The target is rhamnogalacturonan endolyase from Lamiales, possibly a single domain of it.

Target sequence: MDEREERGDSALFVEIDNGIVKITLSNPAGMITSIWYKNITNVLEYRLVEGRRGYYDIMWGKPDRNVSYFDRLECQSIRIVGETDDQVEVSFTRTWHQFLDGEVPLNIDKRYIVLRGLSGFYSYANLEHMAGWPDLNIYEARIAFKLHQDMIARTVGACGPSEVVGSFVV

Starting nanobody, numbered sequentially along the chain: QVQLVESGGGLVQVGGSLRLSCVVSGSDFDPYILGWYRQAPGKRREMVADIFYYGYTNYAGSVKGRFTISRDNAKKTSYLQMNNVKPEDTGVYYCRLVDRDEYWGQGTQVTVSS

Modelled complex:
């Protein structure tokens, strides 16, 4: 029996669940499409299209042009970096090519790490500028979480680095 | 079906002031970058100012200190306050929005007269 993750070329997402938090990630772009806490409802705004719920982005420009660009760091490939009883680490990558318009001239490696027993997950993005690539200005780099409005609340207290900060009053 | 509607253009005397507005409407977009570009006859369209969702701004060197861009995120509106205008500020001013895609308004004419 094929698992949804093992049929990734036909699956629209990758699911990582430690029994406390469950995240889903678009395949192969690596966008965060849902976050479930203790099997309660998805805290992201699920009525938005999947690419606009949870994502890294960069606002950037070229030094010799007065134009600003926006890149959501959509990736091209996925790899399971490690899978043990205590953790899962997934890598989403994008390689920049000089003939790709509109993409920030950086290689991207987005990581998502879920640990046993924690009520959250870790994520980071490695960005690499190779020798000979065009110069760039990075104006802003973010990770965005679009929260479901009915679920928005400010969490007060100590949140560990592995916890998902998914509630804000806006 | 994103729409950008500029307003506030017109005739202004050298040294005067003018305020442009751009209202963005539609669904399924995030207005991460709002901006103003201008085009004088026979010239390429050039950036005037950009403002990012959380307030970071960029200005063309020719307008720094004279023009101010601002935005109201609740109203999905950007404003360009043009002070101490000069003849070289004459042109069609276009509102720009960047989400994943780039969107433009129809433009509003600004004419600086002496």
């Amino acid at each position: 029996m094929d698992e949804r993750e093992e049929r990734g070329d036909s699956a629209l997402f990758v699911e990582i669940d430690n029994g406390i938090v469950k995240i889903t990630l678009s395949n192969p772009a690596g966008m965060i499409t849902s976050i479930w806490y203790k099997n309660i409802t998805n805290v992201l705004e699920y009525r938005l299209v999947e690419g606009r719920r949870g994502y890294y982005d960069i606002m950037w420009g070229k030094p010799d042009r007065n134009v600003s660009y926006f890149d959501r760091l959509e990736c091209q490939s996925i790899r399971i970096v490690g899978e043990t009883d205590d953790q899962v680490e997934v890598s989403f990558t994008r390689t920049w090519h000089q003939f790709l318009d509109g993409e920030v001239p950086l290689n991207i490696d987005k990581r998502y790490i879920v640990l046993r027993g924690l009520s959250g997950f870790y994520s980071y993005a490695n960005l690499e500028h190779m020798a000979g690539w065009p110069d760039l200005n990075i104006y802003e780099a973010r990770i965005a979480f679009k929260l479901h409005q009915d679920m928005i609340a400010r969490t007060v207290g100590a949140c560990g680095p592995s916890e998902v900060v998914g509630s804000f009053v806006v | 079906q994103v729409q950008l509607v500029e307003s506030g253009g017109g005739l202004v005397q050298v040294g005067g002031s003018l305020r442009l507005s751009c209202v963005v409407s539609g669904s399924d977009f995030d207005p991460y970058i709002l901006g103003w570009y201008r085009q004088a006859p026979g010239k390429r369209r050039e950036m005037v100012a950009d403002i990012f969702y959380y307030g970071y701004t960029n200005y063309a060197g020719s307008v720094k200190g004279r023009f101010t861009i601002s935005r109201d995120n609740a109203k999905k509106t950007s404003y360009l306050q043009m002070n101490n205008v000069k003849p070289e500020d004459t042109g069609v001013y276009y509102c720009r929005l960047v989400d994943r895609d780039e969107y433009w308004g129809q433009g509003t004419q600004v004419t600086v007269s002496s």

All structures and binding effects described here are predictions, not experimental findings.

## Mutant 1

Y32I in CDR1 with D99Q in CDR3 is inferior by the score to the starting nanobody, our first template. Neither sequence settles reliably on the target, so contacts cannot explain the difference. Both changes are dropped.

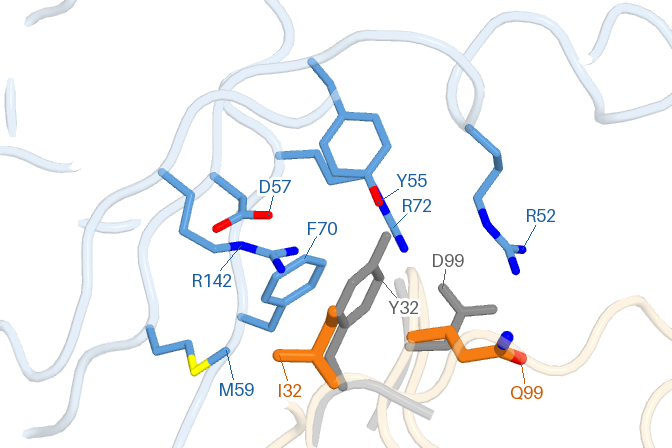
Y32I and D99Q near target Arg52, Met59, Phe70 and Arg72, with old side chains gray, new ones orange and target residues blue. The close-ups each come from a single predicted structure, whose polar contacts are dashed; the discussion ignores those that don't recur across predictions.

## Mutant 2

With F52D in CDR2 and V98Y in CDR3, predicted affinity is lower. One aromatic ring is removed and another added, but the binding mode remains too uncertain to interpret. The template stays.

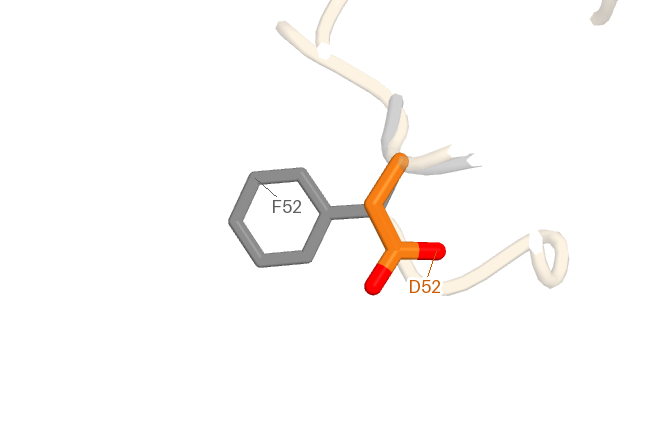
F52D, with the old binder laid onto the new pose and no target residue close enough to draw.

## Mutant 3

Y32P in CDR1 and D99S in CDR3 make the modelled interaction much stronger. A defined pose now appears, with binder Pro32 against target Met59 and Phe70, and binder Ser99 grazing Phe70. Proline may stiffen the loop while offering a compact nonpolar surface to this hydrophobic patch, though the two effects are not separated. This mutant becomes the template.

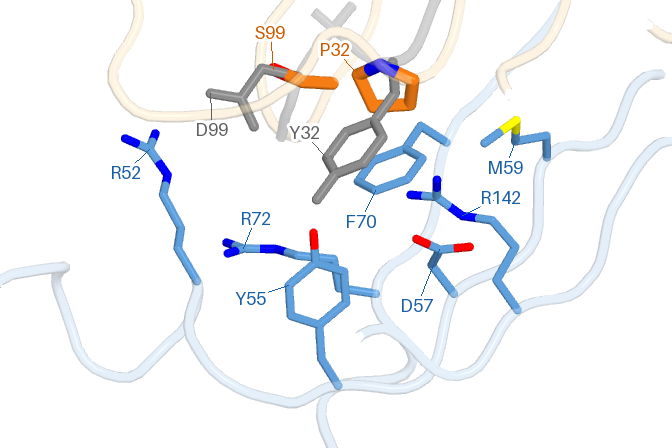
Y32P and D99S near target Arg52, Met59, Phe70 and Arg72.

## Mutant 4

The CDR2 pair Y54R and Y56E is predicted to be tolerated, with about the same outcome as the template. Binder Arg54 keeps the tyrosine's packing and main-chain hydrogen bond with target Glu140, while trading target Arg142 for Val165. Binder Glu56 lies against target Tyr139, as Tyr56 does. Preserving these contacts may be why so little shifts. Neither change is kept.

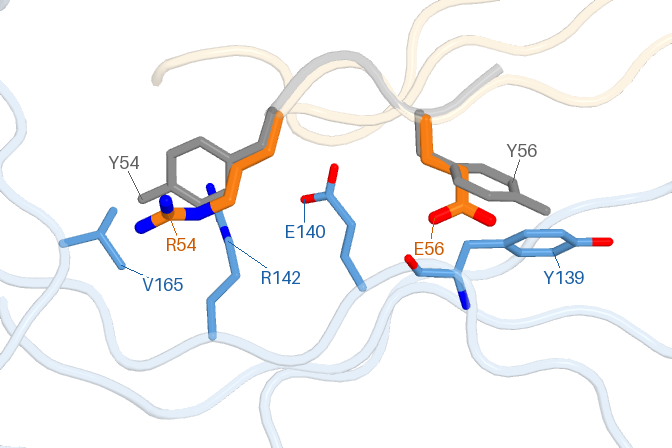
Y54R and Y56E with target Tyr139, Glu140, Arg142 and Val165.

## Mutant 5

D30E in CDR1 together with Y53D in CDR2 is predicted to stabilize the complex. Binder Tyr53 rests on target Arg142, whereas Asp53 forms a salt bridge with it. Binder residue 30 only moves its faint contact from target Lys146 to Arg154.

The charge pair is the likelier source of the gain. It comes despite binder Pro32 leaving target Met59, and binder residues 52 to 54 losing packing or main-chain hydrogen bonds with target Glu140. Both changes enter the template.

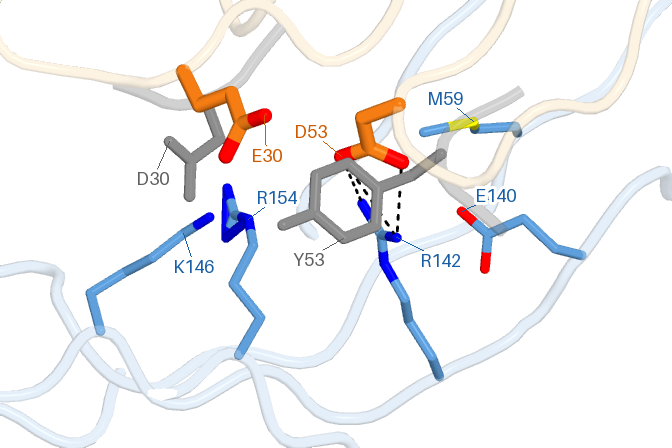
Y53D and D30E with target Glu140, Arg142, Lys146 and Arg154.

## Mutant 6

Predicted affinity is higher with F29I and P31L in CDR1 and V98A in CDR3. The new side chains do little directly. Binder Ile29 gains a light touch on target Arg52, and position 31 still has no steady partner. Binder Ala98 skims target Ser68 and Phe70, giving up the valine's packing on Tyr69.

Nearby, the main chain of binder Asp28 now hydrogen bonds to target Arg52, and binder Glu30 packs against and hydrogen bonds to target Tyr55. This suggests a better-seated CDR1. All three changes are carried forward.

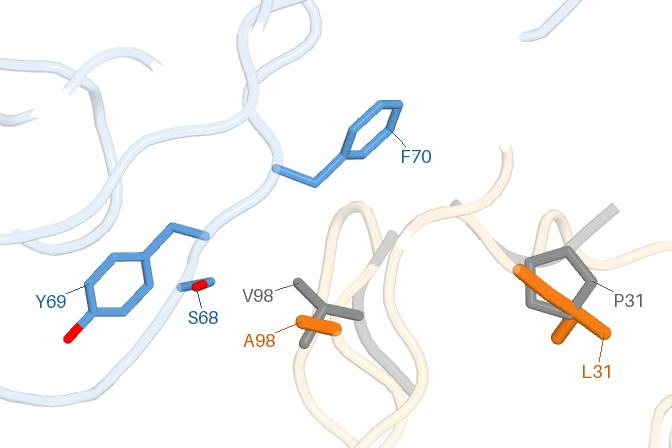
V98A and P31L, with target Ser68, Tyr69 and Phe70.

## Mutant 7

D50E and D53S, both in CDR2, weaken the modelled interaction. Binder Glu50 keeps the aspartate's hydrogen bond to target Ser68, but neutral Ser53 loses the salt bridge to target Arg142 and only brushes Met59. Packing of binder Glu30 on target Tyr55 and binder Tyr56 on target Tyr139 also goes. The missing charge pair is a plausible cause, and the template stands.

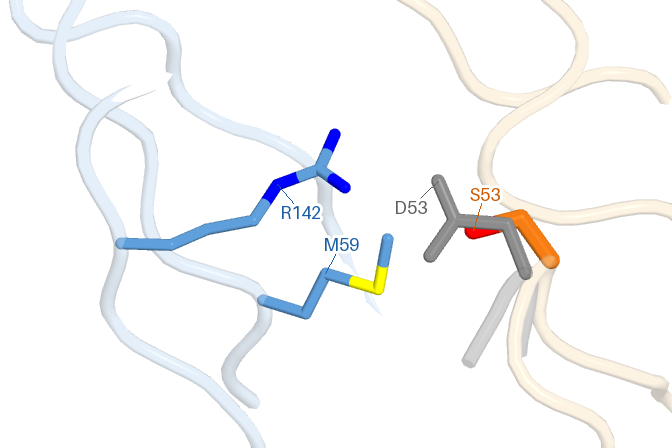
D53S with target Met59 and Arg142.

## Mutant 8

I33W in CDR1 with S99D in CDR3 is predicted to be severely damaging. In the template, binder Ile33 nestles among target Met59, Ser68, Tyr69 and Phe70, while Ser99 hardly reaches Phe70. The mutant has no reliable pose. Tryptophan may be too large for the isoleucine's place, although the added charge is not tested separately. The pair is discarded.

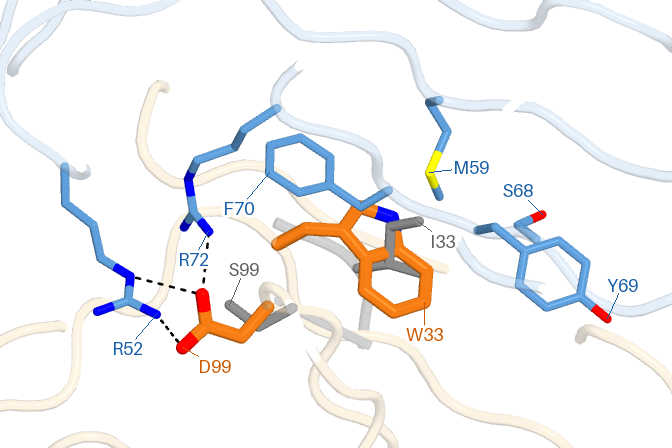
I33W and S99D with target Arg52, Met59, Ser68, Tyr69, Phe70 and Arg72.

## Mutant 9

Combining D28S in CDR1 with Y54D in CDR2 gives much lower predicted affinity. The pose becomes uncertain, so the changes are not kept. In the template, binder Asp28 lies on target Leu48 and bonds to Arg52 through its main chain. Binder Tyr54 packs on target Glu140 and hydrogen bonds to the backbone of Tyr139. A short acid at 54 would lose reach and could repel Glu140.

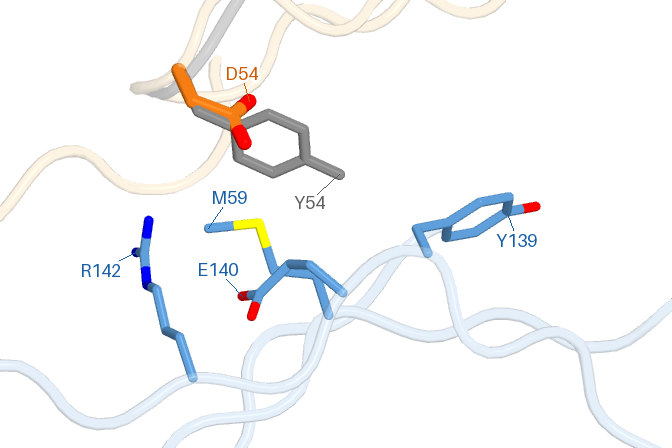
Y54D, laid onto the earlier design's pose, with target Met59, Tyr139, Glu140 and Arg142.

## Mutant 10

I29R in CDR1 plus S99N in CDR3 is inferior by the score. Binder residue 29 trades a faint contact with target Arg52 for packing on Leu48, and Asn99 grazes target Phe70 as serine does. Binder Tyr54 gains target Met59, but binder Asp28 loses its bond to target Arg52, and binder Glu30 and Arg100 stop packing on target Tyr55 and Glu74, respectively. A positive charge near Arg52 may displace CDR1. The template is unchanged.

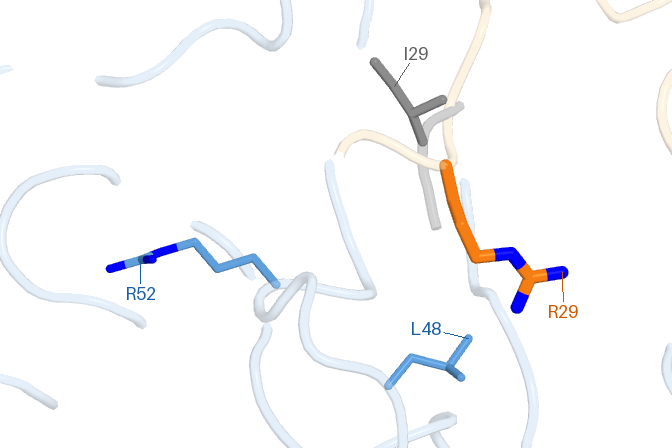
I29R with target Leu48 and Arg52.

## Mutant 11

I33T in CDR1 and F52V in CDR2 are predicted to destabilize the complex greatly. Binder Ile33 and Phe52 both sit on target Met59 and Ser68 in the template, with Ile33 extending to Tyr69 and Phe70, and Phe52 to Tyr139. With smaller side chains, one of them polar, no dependable pose remains, probably because this shared surface is underfilled. Neither is adopted.

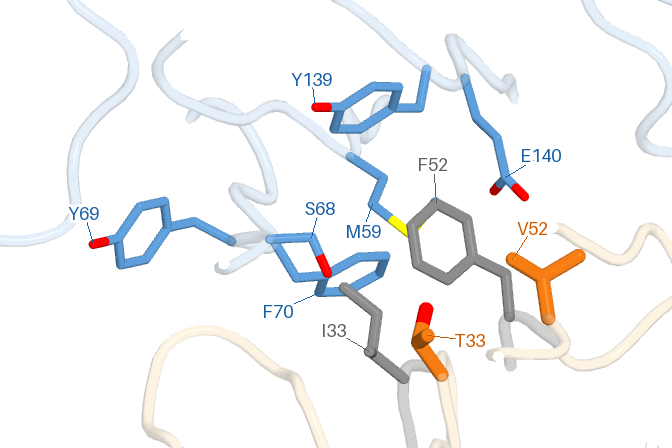
I33T and F52V with target Met59, Ser68, Tyr69, Phe70 and Tyr139.

## Mutant 12

With E30F in CDR1 and N58L in CDR2, predicted affinity is essentially unchanged. Binder Glu30 lies against target Arg52, hydrogen bonds to Tyr55 and pairs with Arg72, whereas Phe30 packs on Phe70. Binder Leu58 makes fuller contact with target Tyr139 than asparagine does, while binder Arg100 slips off target Glu74. New nonpolar packing may offset the lost polar bonds. The template stays.

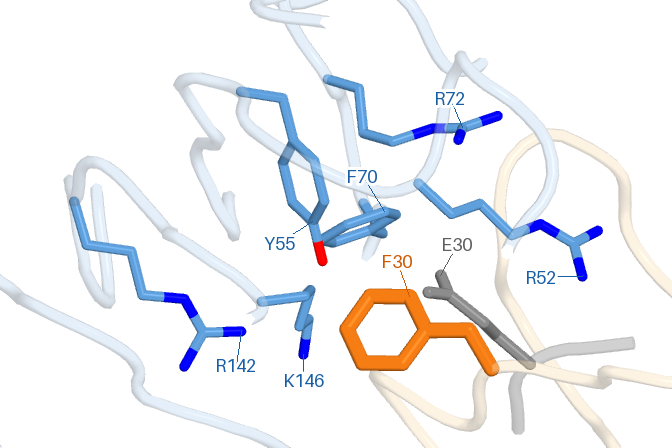
E30F with target Arg52, Tyr55, Phe70 and Arg72.

## Mutant 13

Y56R in CDR2 with S99D in CDR3 is predicted to be advantageous. Binder Arg56 takes over the tyrosine's packing on target Tyr139. Where Ser99 only skims target Phe70, the restored Asp99 packs on it and forms salt bridges with target Arg52 and Arg72. Binder Arg100 also loses an unfavorable closeness to target Arg72. Binder Tyr54 gains target Met59, while binder Glu30 stops packing on target Tyr55.

Better charge matching probably helps, though neither change is isolated. The result also points to Trp33 as the likelier problem in mutant 8. This is the new template.

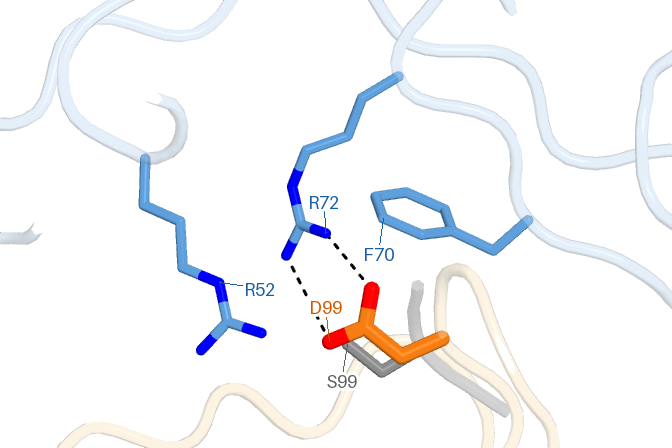
S99D with target Arg52, Phe70 and Arg72.

## Mutant 14

The modelled interaction gets much weaker with F52A in CDR2 and D99I in CDR3. The nanobody no longer finds a consistent pose. Alanine removes the ring spanning target Met59, Ser68 and Tyr139, and isoleucine cannot pair with target Arg52 or Arg72. Either loss could matter, and both changes are dropped.

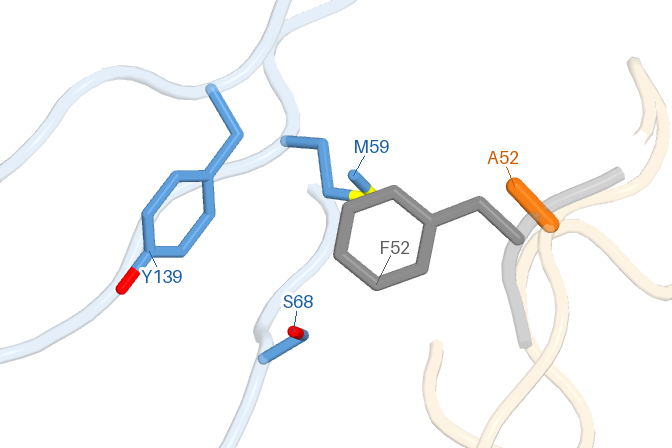
F52A with target Met59, Ser68 and Tyr139.

## Mutant 15

E30Y in CDR1 and R56L in CDR2 are far inferior by the score. Binder Tyr30 packs on target Arg52 and Phe70 and hydrogen bonds to Arg142, but gives up the glutamate's bond to Tyr55 and salt bridges to Arg72 and Lys146. Binder Leu56 loses steady contact with target Tyr139, while binder Asp28 picks up target Val49.

Since mutant 12 tolerates a ring at 30, the loss at 56 may contribute, although the templates differ. The pair is not kept.

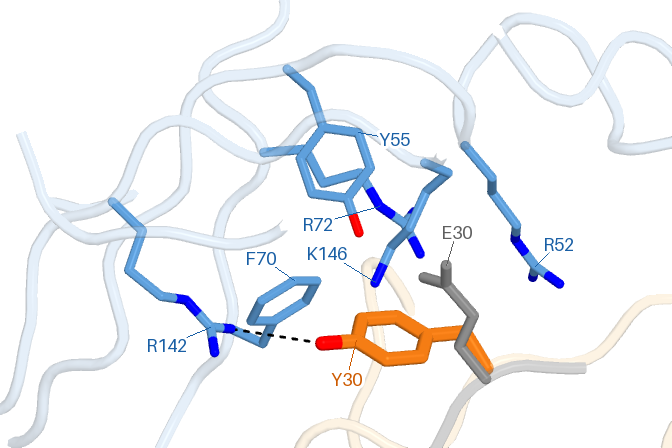
E30Y with target Arg52, Tyr55, Phe70, Arg72, Arg142 and Lys146.

## Mutant 16

E30Q in CDR1, with D53W and R56F in CDR2, lowers predicted affinity sharply. Binder Gln30 retains only a faint contact with target Lys146. Binder Trp53 packs on target Met59 and Arg142 in place of the salt bridge, and Phe56 fails to hold target Tyr139. Binder Ile33 also leaves target Met59, and binder Tyr54 loses its bond to the target Tyr139 backbone. Added bulk apparently cannot replace the charge pairs. The template stands.

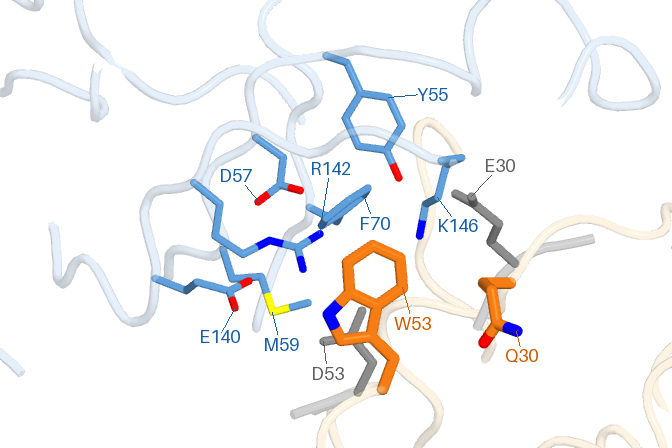
E30Q and D53W with target Tyr55, Met59, Arg142 and Lys146.

## Mutant 17

D28G in CDR1 paired with D53S in CDR2 is predicted to destabilize the complex. Glycine keeps only a trace of binder Asp28's packing on target Leu48. As in mutant 7, binder Ser53 brushes target Met59 and forfeits the salt bridge to Arg142. The repeat supports a role for the acid at 53, and neither change is retained.

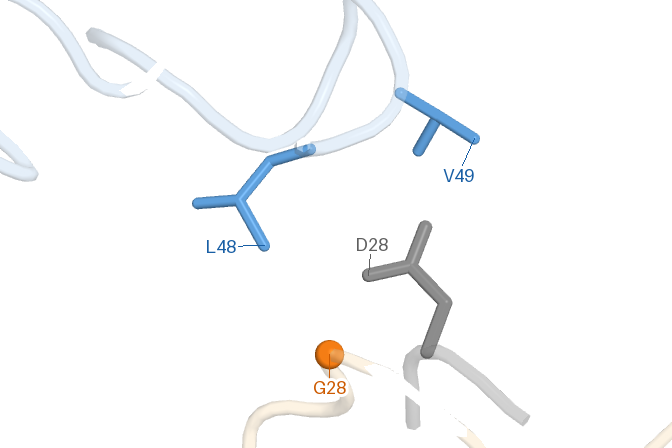
D28G with target Leu48 and Val49.

## Mutant 18

Y54F and R56K in CDR2, together with A98P in CDR3, are predicted to be highly damaging. No trustworthy pose remains. Phe54 lacks the hydroxyl that likely bonds to the target Tyr139 backbone, and lysine lacks arginine's flat group for lying on that ring. Proline may distort CDR3 where binder Ala98 skims target Ser68 and Phe70. These causes cannot be separated, and all three changes are dropped.

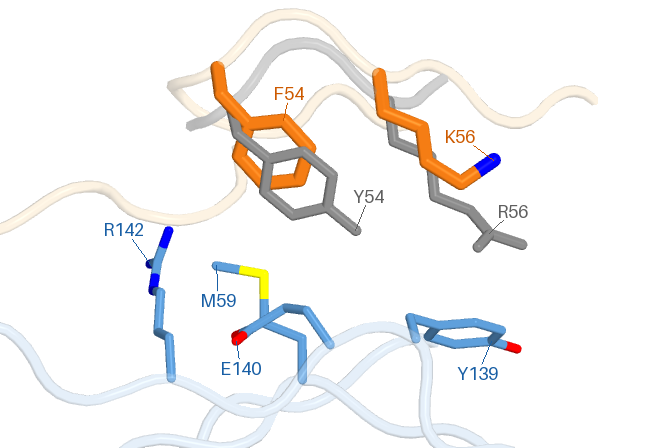
Y54F and R56K, laid onto the earlier design's pose, with target Met59, Tyr139, Glu140 and Arg142.

## Final design

Mutant 13 is the best overall, with a confidently modelled interface and far higher predicted affinity than the start. It carries F29I, D30E, P31L, Y32P, Y53D, Y56R and V98A, with position 99 back at aspartate.

Final sequence: QVQLVESGGGLVQVGGSLRLSCVVSGSDIELPILGWYRQAPGKRREMVADIFDYGRTNYAGSVKGRFTISRDNAKKTSYLQMNNVKPEDTGVYYCRLADRDEYWGQGTQVTVSS

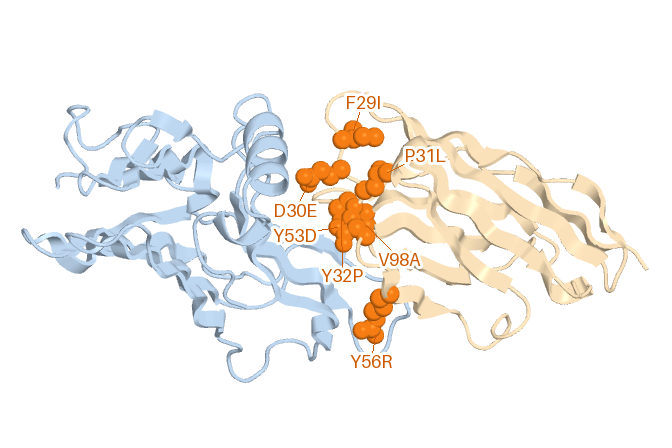
The whole final complex, with the target pale blue, the binder pale orange and side chains that differ from the start as orange spheres.

The predictions favor a nonpolar center, with binder Pro32, Ile33 and Phe52 covering target Met59, Ser68, Tyr69 and Phe70. Around it they favor acids facing the target's basic residues: Asp53 for Arg142, Asp99 for Arg52 and Arg72, and Glu30 for Arg72 and Lys146, though position 30 can accept phenylalanine alongside Leu58.

At target Tyr139 and Glu140, they favor binder Tyr54 and a residue at 56 that holds the Tyr139 ring, as arginine, tyrosine and glutamate do. Further support comes from binder Asp28 on target Leu48, Met47 on Asn66, Asp50 and Arg96 bonding to Ser68, and Arg100 pairing with Glu74.

Because every mutant combines changes, the cautions are inferences. The predictions disfavor a much larger or a small polar residue at binder position 33, a smaller one at 52, losing the acid at 53, an acid at 54, arginine at 29, leucine or phenylalanine at 56, and proline at 98.